Engineer: The target is a putative reverse transcriptase from the transposon X-element protein of Rhizoctonia solani AG-3, possibly just one domain of it.

Target sequence: MGHVQLRQHLFRLQLVDSPTCEQCGREPESVTHFLLRCPRYEAQRTEHFSLRGADFLIPRFLLHAPAALGPLFDFIKDSGRFADLVR

Starting minibinder sequence: DSEKKAFREFVRDVIKYIRKKASKKGKSRKRVDKFVKKFEKNEKKLAEKPENPIEAEEEFLVGLISFAAYLSKQ

Predicted complex (target, then binder):
Amino acid sequence: MGHVQLRQHLFRLQLVDSPTCEQCGREPESVTHFLLRCPRYEAQRTEHFSLRGADFLIPRFLLHAPAALGPLFDFIKDSGRFADLVR
Amino acid sequence: DSEKKAFREFVRDVIKYIRKKASKKGKSRKRVDKFVKKFEKNEKKLAEKPENPIEAEEEFLVGLISFAAYLSKQ
Repeated sequence: MGHVQLRQHLFRLQLVDSPTCEQCGREPESVTHFLLRCPRYEAQRTEHFSLRGADFLIPRFLLHAPAALGPLFDFIKDSGRFADLVR
Repeated sequence: DSEKKAFREFVRDVIKYIRKKASKKGKSRKRVDKFVKKFEKNEKKLAEKPENPIEAEEEFLVGLISFAAYLSKQ
């Protein structure tokens, strides 16, 4: 099935041998890594988060504030990270 | 406590957002309700097991990604 999964999650499920992000090779691909740390997505992060305000660079804000929903959705779409796993 | 209440309110705002986006795209309410139930389950999981917030955040992100994919299938 075309389930969308981060590598840290896949590693926990024993579906991959390593949790390390394949986009950068630096760290486990966690939610926080994808949204705020991975250098591959810095341009998208700047456009959708940094330019909107400093609060959008706070993990708790991004995942708990209603104002973050639009930018979060747009970031996910523009990242292309899951385009091949989505029908 | 106050973190649980904030997350519950956030989930309700997510549900409103999802319904609004799907309505604009003419998507089936039946299919949208399946995504809504997933977010409601995430809230319930955190309320029952508050010591696992990272897992709830991961499931939340996965849910948003799945919904974005659904909207892309016009």

Analyst: All structures and binding effects here are computed estimates that only experiments could confirm.

Engineer: The starting binder is our template. What happens with Phe10 to Gln, Tyr17 to Lys and Glu58 to Pro?

Analyst: The candidate ranks lower and has no reliable pose. In the template, Phe10 rests against the target's Leu63, His64, Ala65 and Leu69, Tyr17 covers its Leu69, Gly70 and Phe73, and Glu58 hydrogen-bonds to its His9. Losing aromatic surface or straining a helix with proline could each contribute.

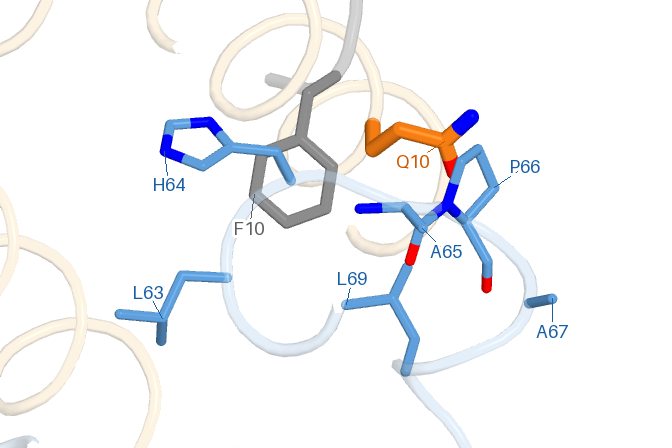
Phe10 to Gln, overlaid on the earlier pose near target Leu63, His64 and Leu69, with the old side chain gray, the new one orange and target residues blue. The close-ups each come from a single predicted structure, whose polar contacts are dashed; the discussion ignores those that don't recur across predictions.

Engineer: And Phe7 to Leu, Glu57 to Gln and Glu58 to Gly?

Analyst: The predicted effect is neutral, so the template stays. Leu7 only grazes target His64, and Gly58 gives up the bond to target His9. However, the pose shifts: Gln57 bonds to the backbone of target Leu63, while binder Glu59 reaches target His9 and forms a salt bridge with Arg12. That neighboring acid may stand in for Glu58.

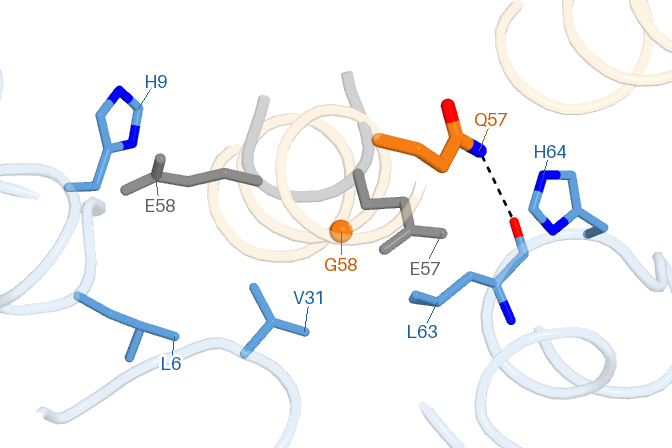
Glu58 to Gly and Glu57 to Gln, with target His9, Val31, Leu63 and His64.

Engineer: What does Leu64 to Gln do alone?

Analyst: It is predicted to destabilize the complex, leaving the placement uncertain. Binder Leu64 sits against target Leu72, and a polar amide probably cannot repay the cost of shedding water in such nonpolar surroundings.

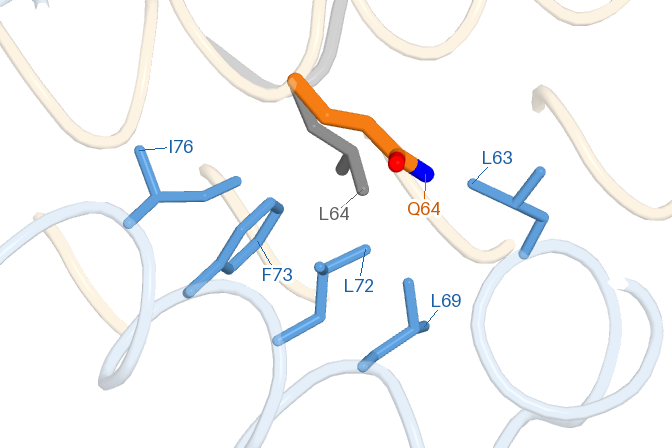
Leu64 to Gln, with target Leu69, Leu72 and Ile76.

Engineer: How about Leu61 to Phe?

Analyst: It ranks about level and is not adopted. The ring keeps leucine's contact with target Val31 and adds Leu63. There seems to be room for a larger hydrophobic group, but no clear reward.

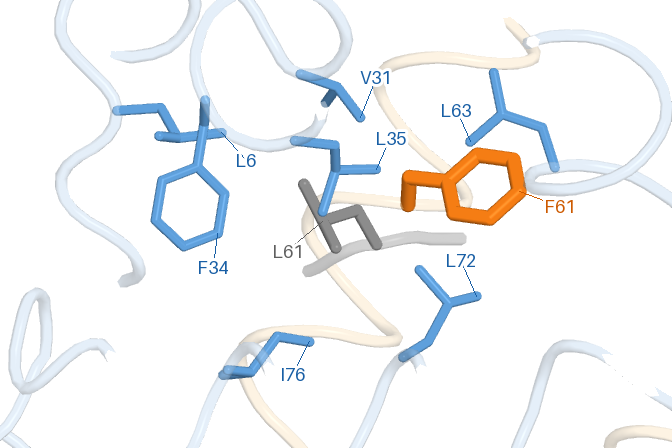
Leu61 to Phe, with target Val31, Phe34 and Leu63.

Engineer: What of Phe7 to Lys, Val14 to Ile and Glu58 to Lys?

Analyst: The set is computed to be unfavorable, with no dependable pose. Originally, Phe7 meets target His64 and Val14 meets target Leu69. Lys58 reverses the charge beside target His9, with Arg12 nearby, which is a plausible cause but not an isolated one.

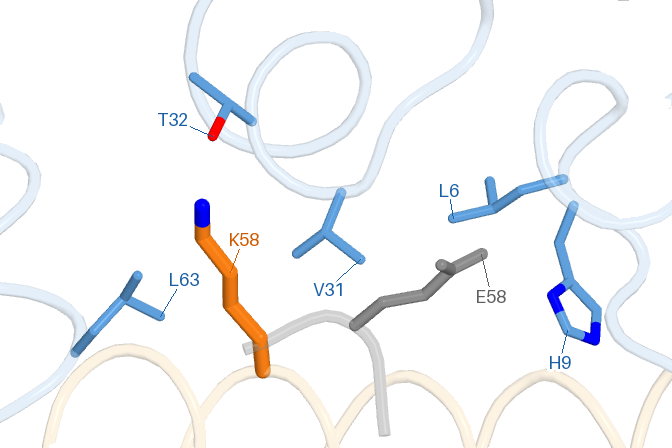
Glu58 to Lys, with target His9 and Val31.

Engineer: Suppose we make Asp13 to Met, Leu64 to His and Ile65 to Val.

Analyst: That ranks worse, and the binder's position becomes unclear. Asp13 normally touches target Pro66, while Leu64 and Ile65 cover target Leu72, Ile76 and Phe82. A more polar residue beside a shorter one may leave that hydrophobic surface poorly filled.

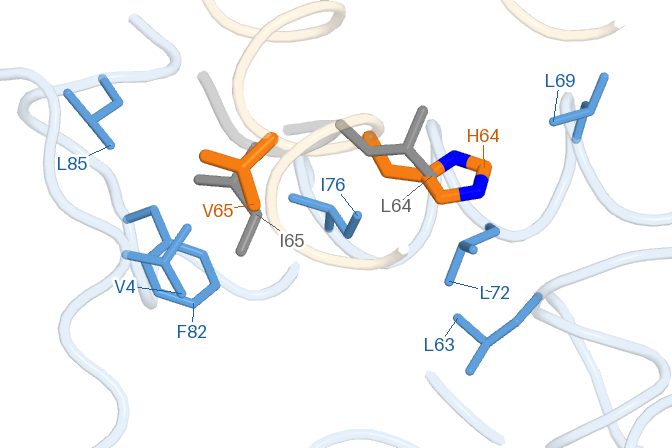
Ile65 to Val and Leu64 to His, with target Leu72, Ile76 and Phe82.

Engineer: What about Glu57 to Val, Phe67 to Leu and Ala68 to Val?

Analyst: The predicted effect is negative, and no trustworthy pose emerges. In the template, Glu57 just brushes target His64, Phe67 brushes target Phe73, and Ala68 lies against that same ring. These modest contacts do not reveal which substitution is responsible.

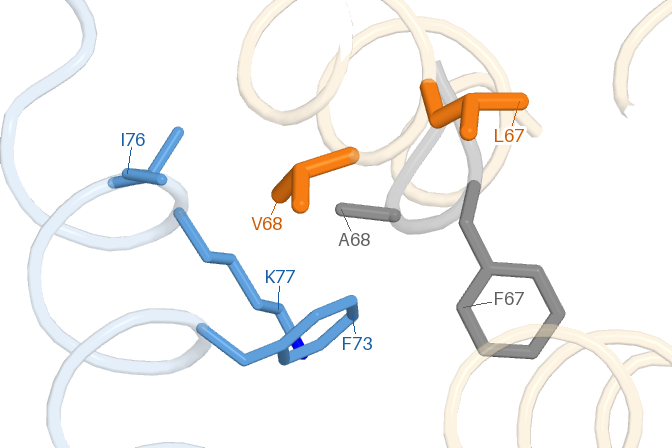
Ala68 to Val and Phe67 to Leu, with target Phe73, Ile76 and Lys77.

Engineer: Does Lys73 to Tyr, in the binder's terminal loop, change anything?

Analyst: The ranking is essentially unchanged, so the template stands. Lysine has no lasting contact, whereas tyrosine bonds to the backbone of target Lys77 and lies against Phe82, Ala83 and Val86. Extra contacts from a loop need not pay, perhaps because holding it still has a cost.

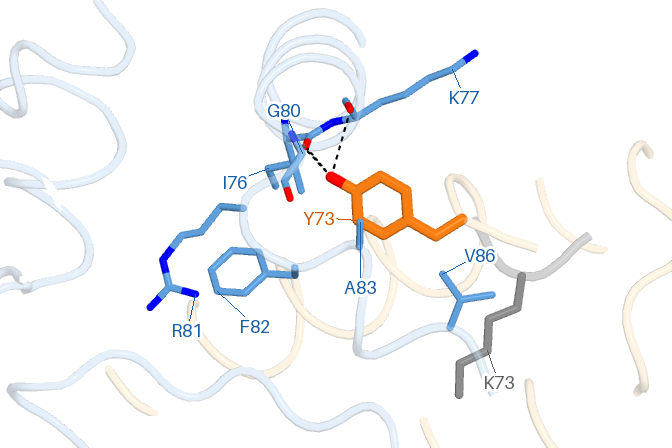
Lys73 to Tyr, with the old binder overlaid on the new pose near target Lys77, Phe82, Ala83 and Val86.

Engineer: And Phe7 to Leu, Glu58 to Val and Leu71 to Asn?

Analyst: This candidate ranks lower, without a settled pose. Leu7 has appeared in a neutral candidate, so suspicion leans toward the others. Val58 cannot hydrogen-bond to target His9, and Asn71 replaces a nonpolar partner of target Phe73 with a polar one.

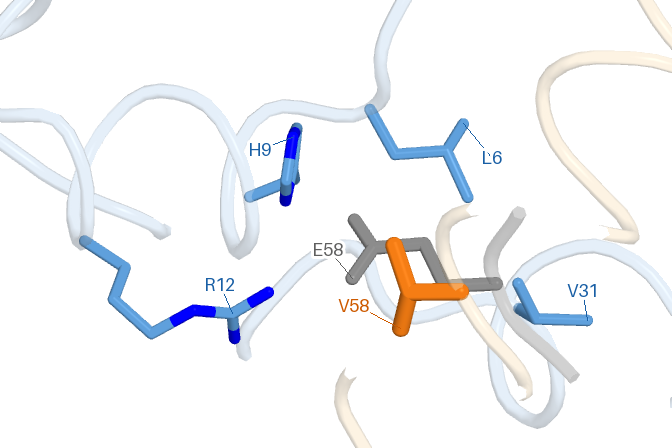
Glu58 to Val, with target His9, Arg12 and Val31.

Engineer: What does Glu58 to Ile do by itself?

Analyst: It is computed to be unfavorable, and the docking is uncertain. Isoleucine might suit target Val31, but it cannot replace the hydrogen bond to His9. With the glycine candidate in mind, I infer that this site favors an acid, whether from binder position 58 or its neighbor.

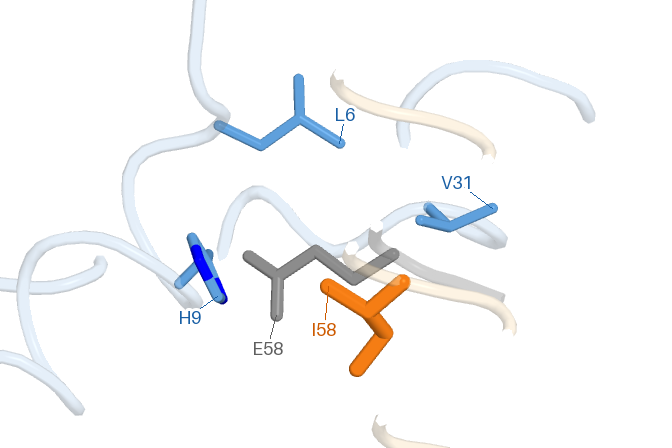
Glu58 to Ile, with target Leu6, His9 and Val31.

Engineer: How do Phe10 to Gln, Glu55 to Ile and Lys73 to Asp fare?

Analyst: They rank roughly even with the template, which remains. Gln10 trades broad ring contact for hydrogen bonds to target His64 and the Leu63 backbone. Ile55 skims target Arg12, and Asp73 has no steady partner. Position 10 can therefore be polar, which suggests that the first candidate's trouble involves Lys17 or Pro58.

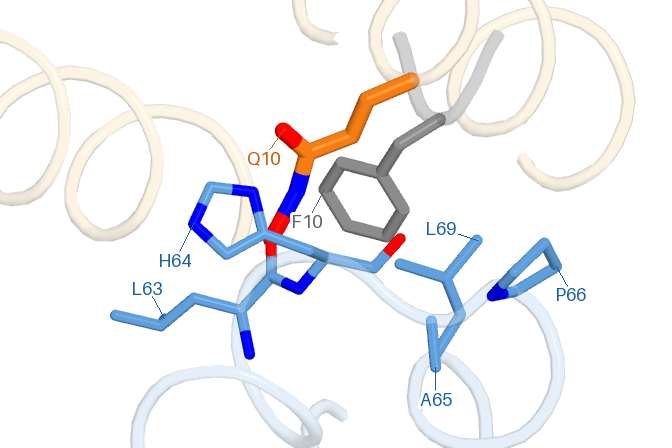
Phe10 to Gln, with target Leu63, His64 and Ala65.

Engineer: And Phe10 to His alone?

Analyst: It is predicted to stabilize the complex greatly, and becomes the template. His10 keeps contact with target His64 and Ala65 but leaves Leu63 and Leu69, while binder Leu64 gains target Ile76. A smaller, polar ring may let the helices seat better, though the contacts do not fully explain so large a gain.

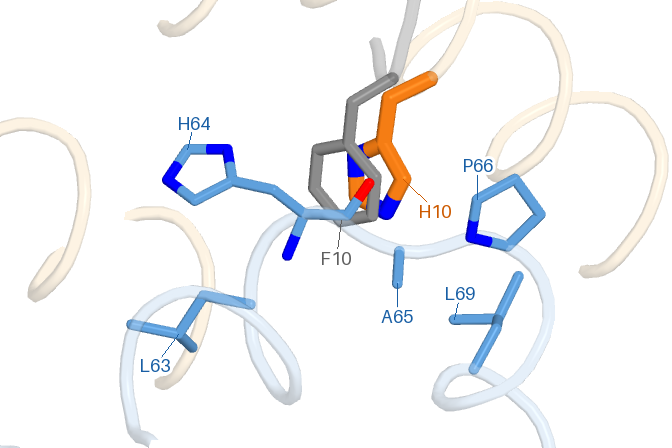
Phe10 to His, with target Leu63, His64, Ala65 and Leu69.

Engineer: On that template, what about Lys5 to Ala, Phe7 to Leu and Ile18 to Val?

Analyst: The candidate ranks higher, and all three carry forward. Positions 5 and 18 have no steady target contact, and Leu7 meets target His64 more lightly than phenylalanine does. Binder Leu61 gains target Leu6, while Glu57 loses a bond to target His64. The contacts give no clear reason for the improvement.

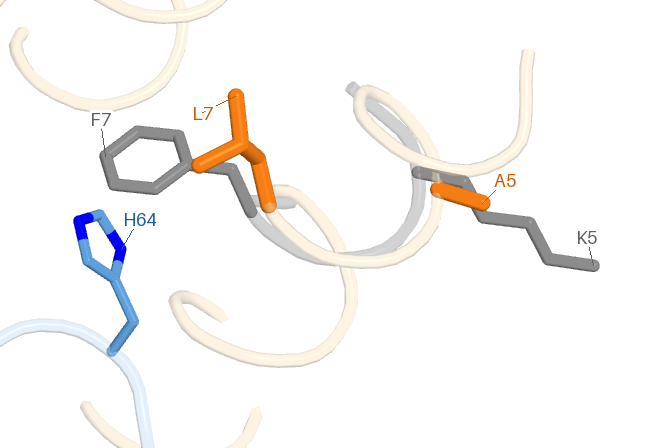
Phe7 to Leu and Lys5 to Ala, with target His64.

Engineer: What comes of Glu55 to Gln, Glu57 to Leu and Leu64 to Glu?

Analyst: The predicted effect is strongly negative, with no credible pose. In the template, Glu55 grazes target Arg12, Glu57 touches target Leu63, and Leu64 nestles against target Leu72 and Ile76. Burying a charge at position 64 is a likely culprit, given the result with glutamine, though the others may contribute.

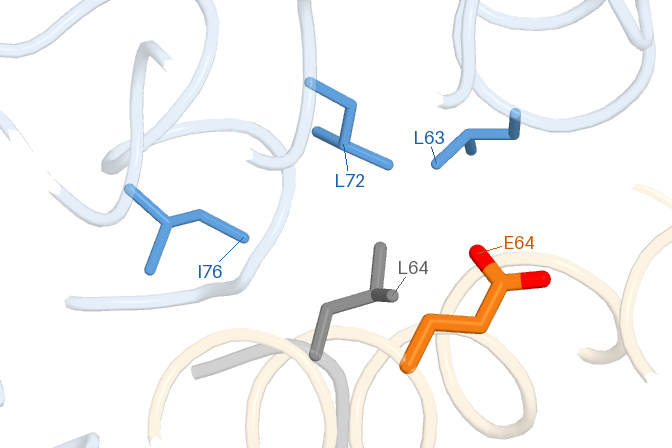
Leu64 to Glu, with target Leu63, Leu72 and Ile76.

Engineer: And Ala6 to Ser, Ile65 to Met and Ala69 to Lys?

Analyst: Together they are computed to be favorable, giving a new template. Ile65 touches target Ile76 and Phe82, whereas the longer, flexible methionine reaches Val4, Phe34, Ile76 and Arg81. Binder position 69 moves from target Leu85 to Phe82, and Ser6 makes no lasting contact. Fuller packing may explain the gain, but the credit cannot be divided.

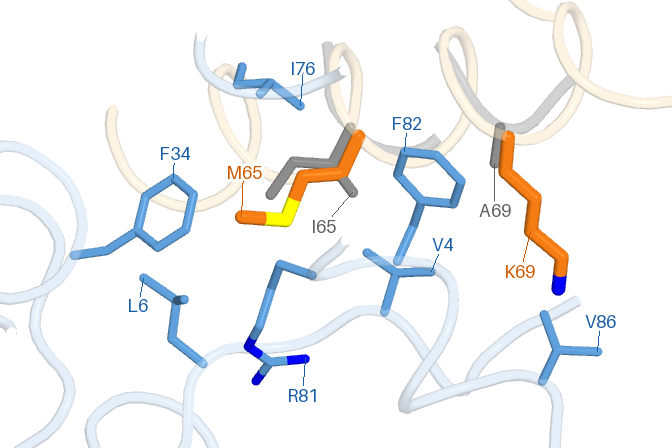
Ile65 to Met and Ala69 to Lys, with target Val4, Phe34, Ile76, Arg81 and Phe82.

Engineer: What about Lys45 to Glu, Pro53 to Ile and Ala68 to Val?

Analyst: This ranks better and takes over as the template. Val68 keeps target Phe73 and exchanges Phe82 for Ile76 and Lys77. Ile53 makes a new contact with target Arg60, as does binder Glu57, while Glu45 has no steady target partner. A close approach between binder Lys21 and the like-charged target Lys77 also disappears. Val68 appeared in a lower-ranked candidate earlier, so its context evidently matters.

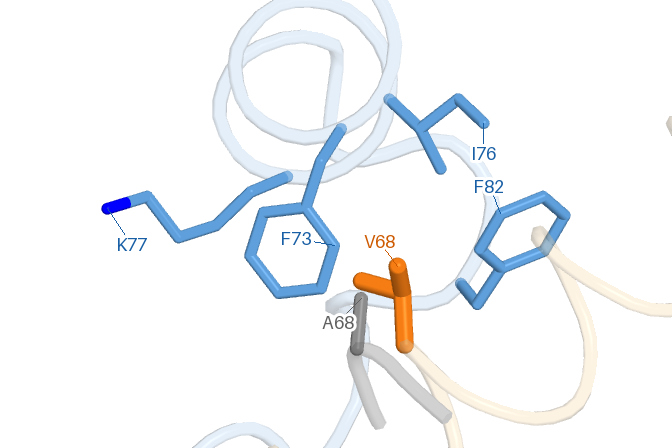
Ala68 to Val, with target Phe73, Ile76, Lys77 and Phe82.

Engineer: How do Lys21 to Ser, Glu57 to Leu and Leu64 to Met compare?

Analyst: They rank far worse, and the pose cannot be trusted. Glu57 in this template forms a salt bridge with target Arg60 and a hydrogen bond with His64, and leucine can make neither. Serine also shortens the chain lying against target Phe73, and methionine changes the shape facing target Leu72 and Ile76. Any of these could matter.

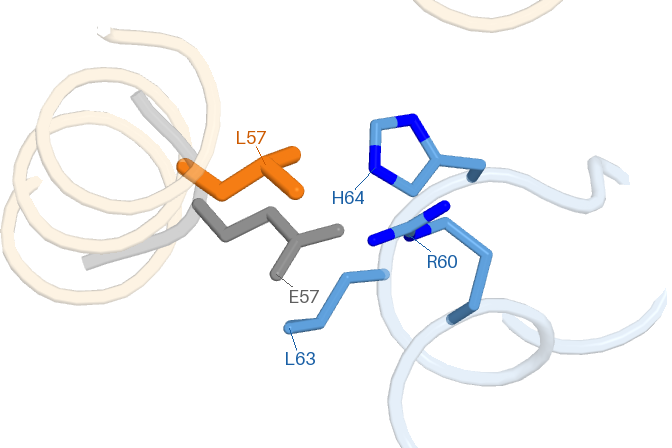
Glu57 to Leu, overlaid on the earlier pose near target Arg60, Leu63 and His64.

Engineer: And Asp13 to Ser, Glu57 to Arg and Val62 to Ile?

Analyst: The combination is predicted to destabilize the complex, so the template holds. Ser13 still meets target Pro66, and position 62 switches from target Leu6 to His9. Arg57 keeps the bond to target His64 but replaces the Arg60 salt bridge with like charges, a plausible cost. Binder Ile53 also loses target Arg60, and Ser66 loses its bond to the target's Val4 backbone.

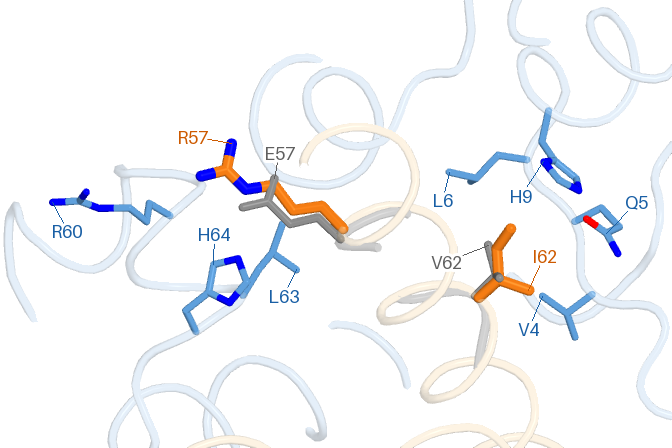
Glu57 to Arg and Val62 to Ile, with target Leu6, His9, Arg60 and His64.

Engineer: Which design is best overall?

Analyst: The current template, which ranks far higher than the start and has a confidently predicted interface. It carries Lys5 to Ala, Ala6 to Ser, Phe7 to Leu, Phe10 to His, Ile18 to Val, Lys45 to Glu, Pro53 to Ile, Ile65 to Met, Ala68 to Val and Ala69 to Lys.

Final sequence: DSEKASLREHVRDVIKYVRKKASKKGKSRKRVDKFVKKFEKNEKELAEKPENIIEAEEEFLVGLMSFVKYLSKQ

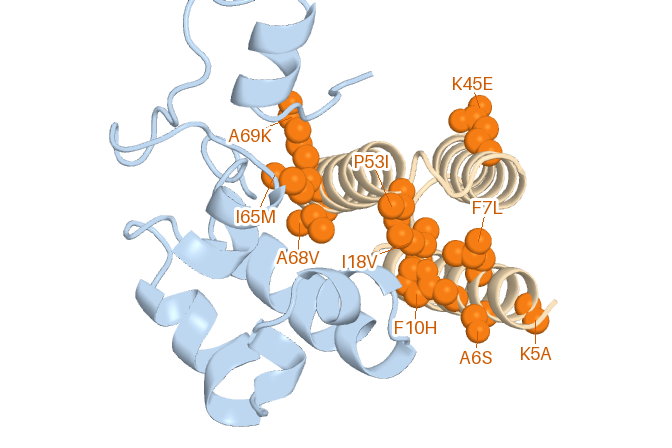
The final complex, with the target pale blue, the binder pale orange and side chains that differ from the start as orange spheres.

Engineer: So what does this target want from a binder?

Analyst: The predictions favor a hydrophobic face on the binder's third helix. Leu61 covers target Val31, Phe34 and Leu35, Leu64 meets target Leu72 and Ile76, and Met65 reaches toward target Val4 and Phe34. Binder Tyr17, Phe67, Val68 and Leu71 surround target Phe73.

Around that face, they favor polar partners: binder Glu58 for target His9 and Arg12, and Glu57 for target Arg60 and His64. Histidine at binder position 10, which in the final model touches target His64 and bonds to the Leu63 backbone, brings the clearest single gain.

The predictions argue against polar or charged residues at binder position 64 and branched hydrophobic residues at 58. Less directly, they disfavor nonpolar or positive residues at 57. A larger ring at 61 or extra contacts from the terminal loop bring no clear predicted benefit.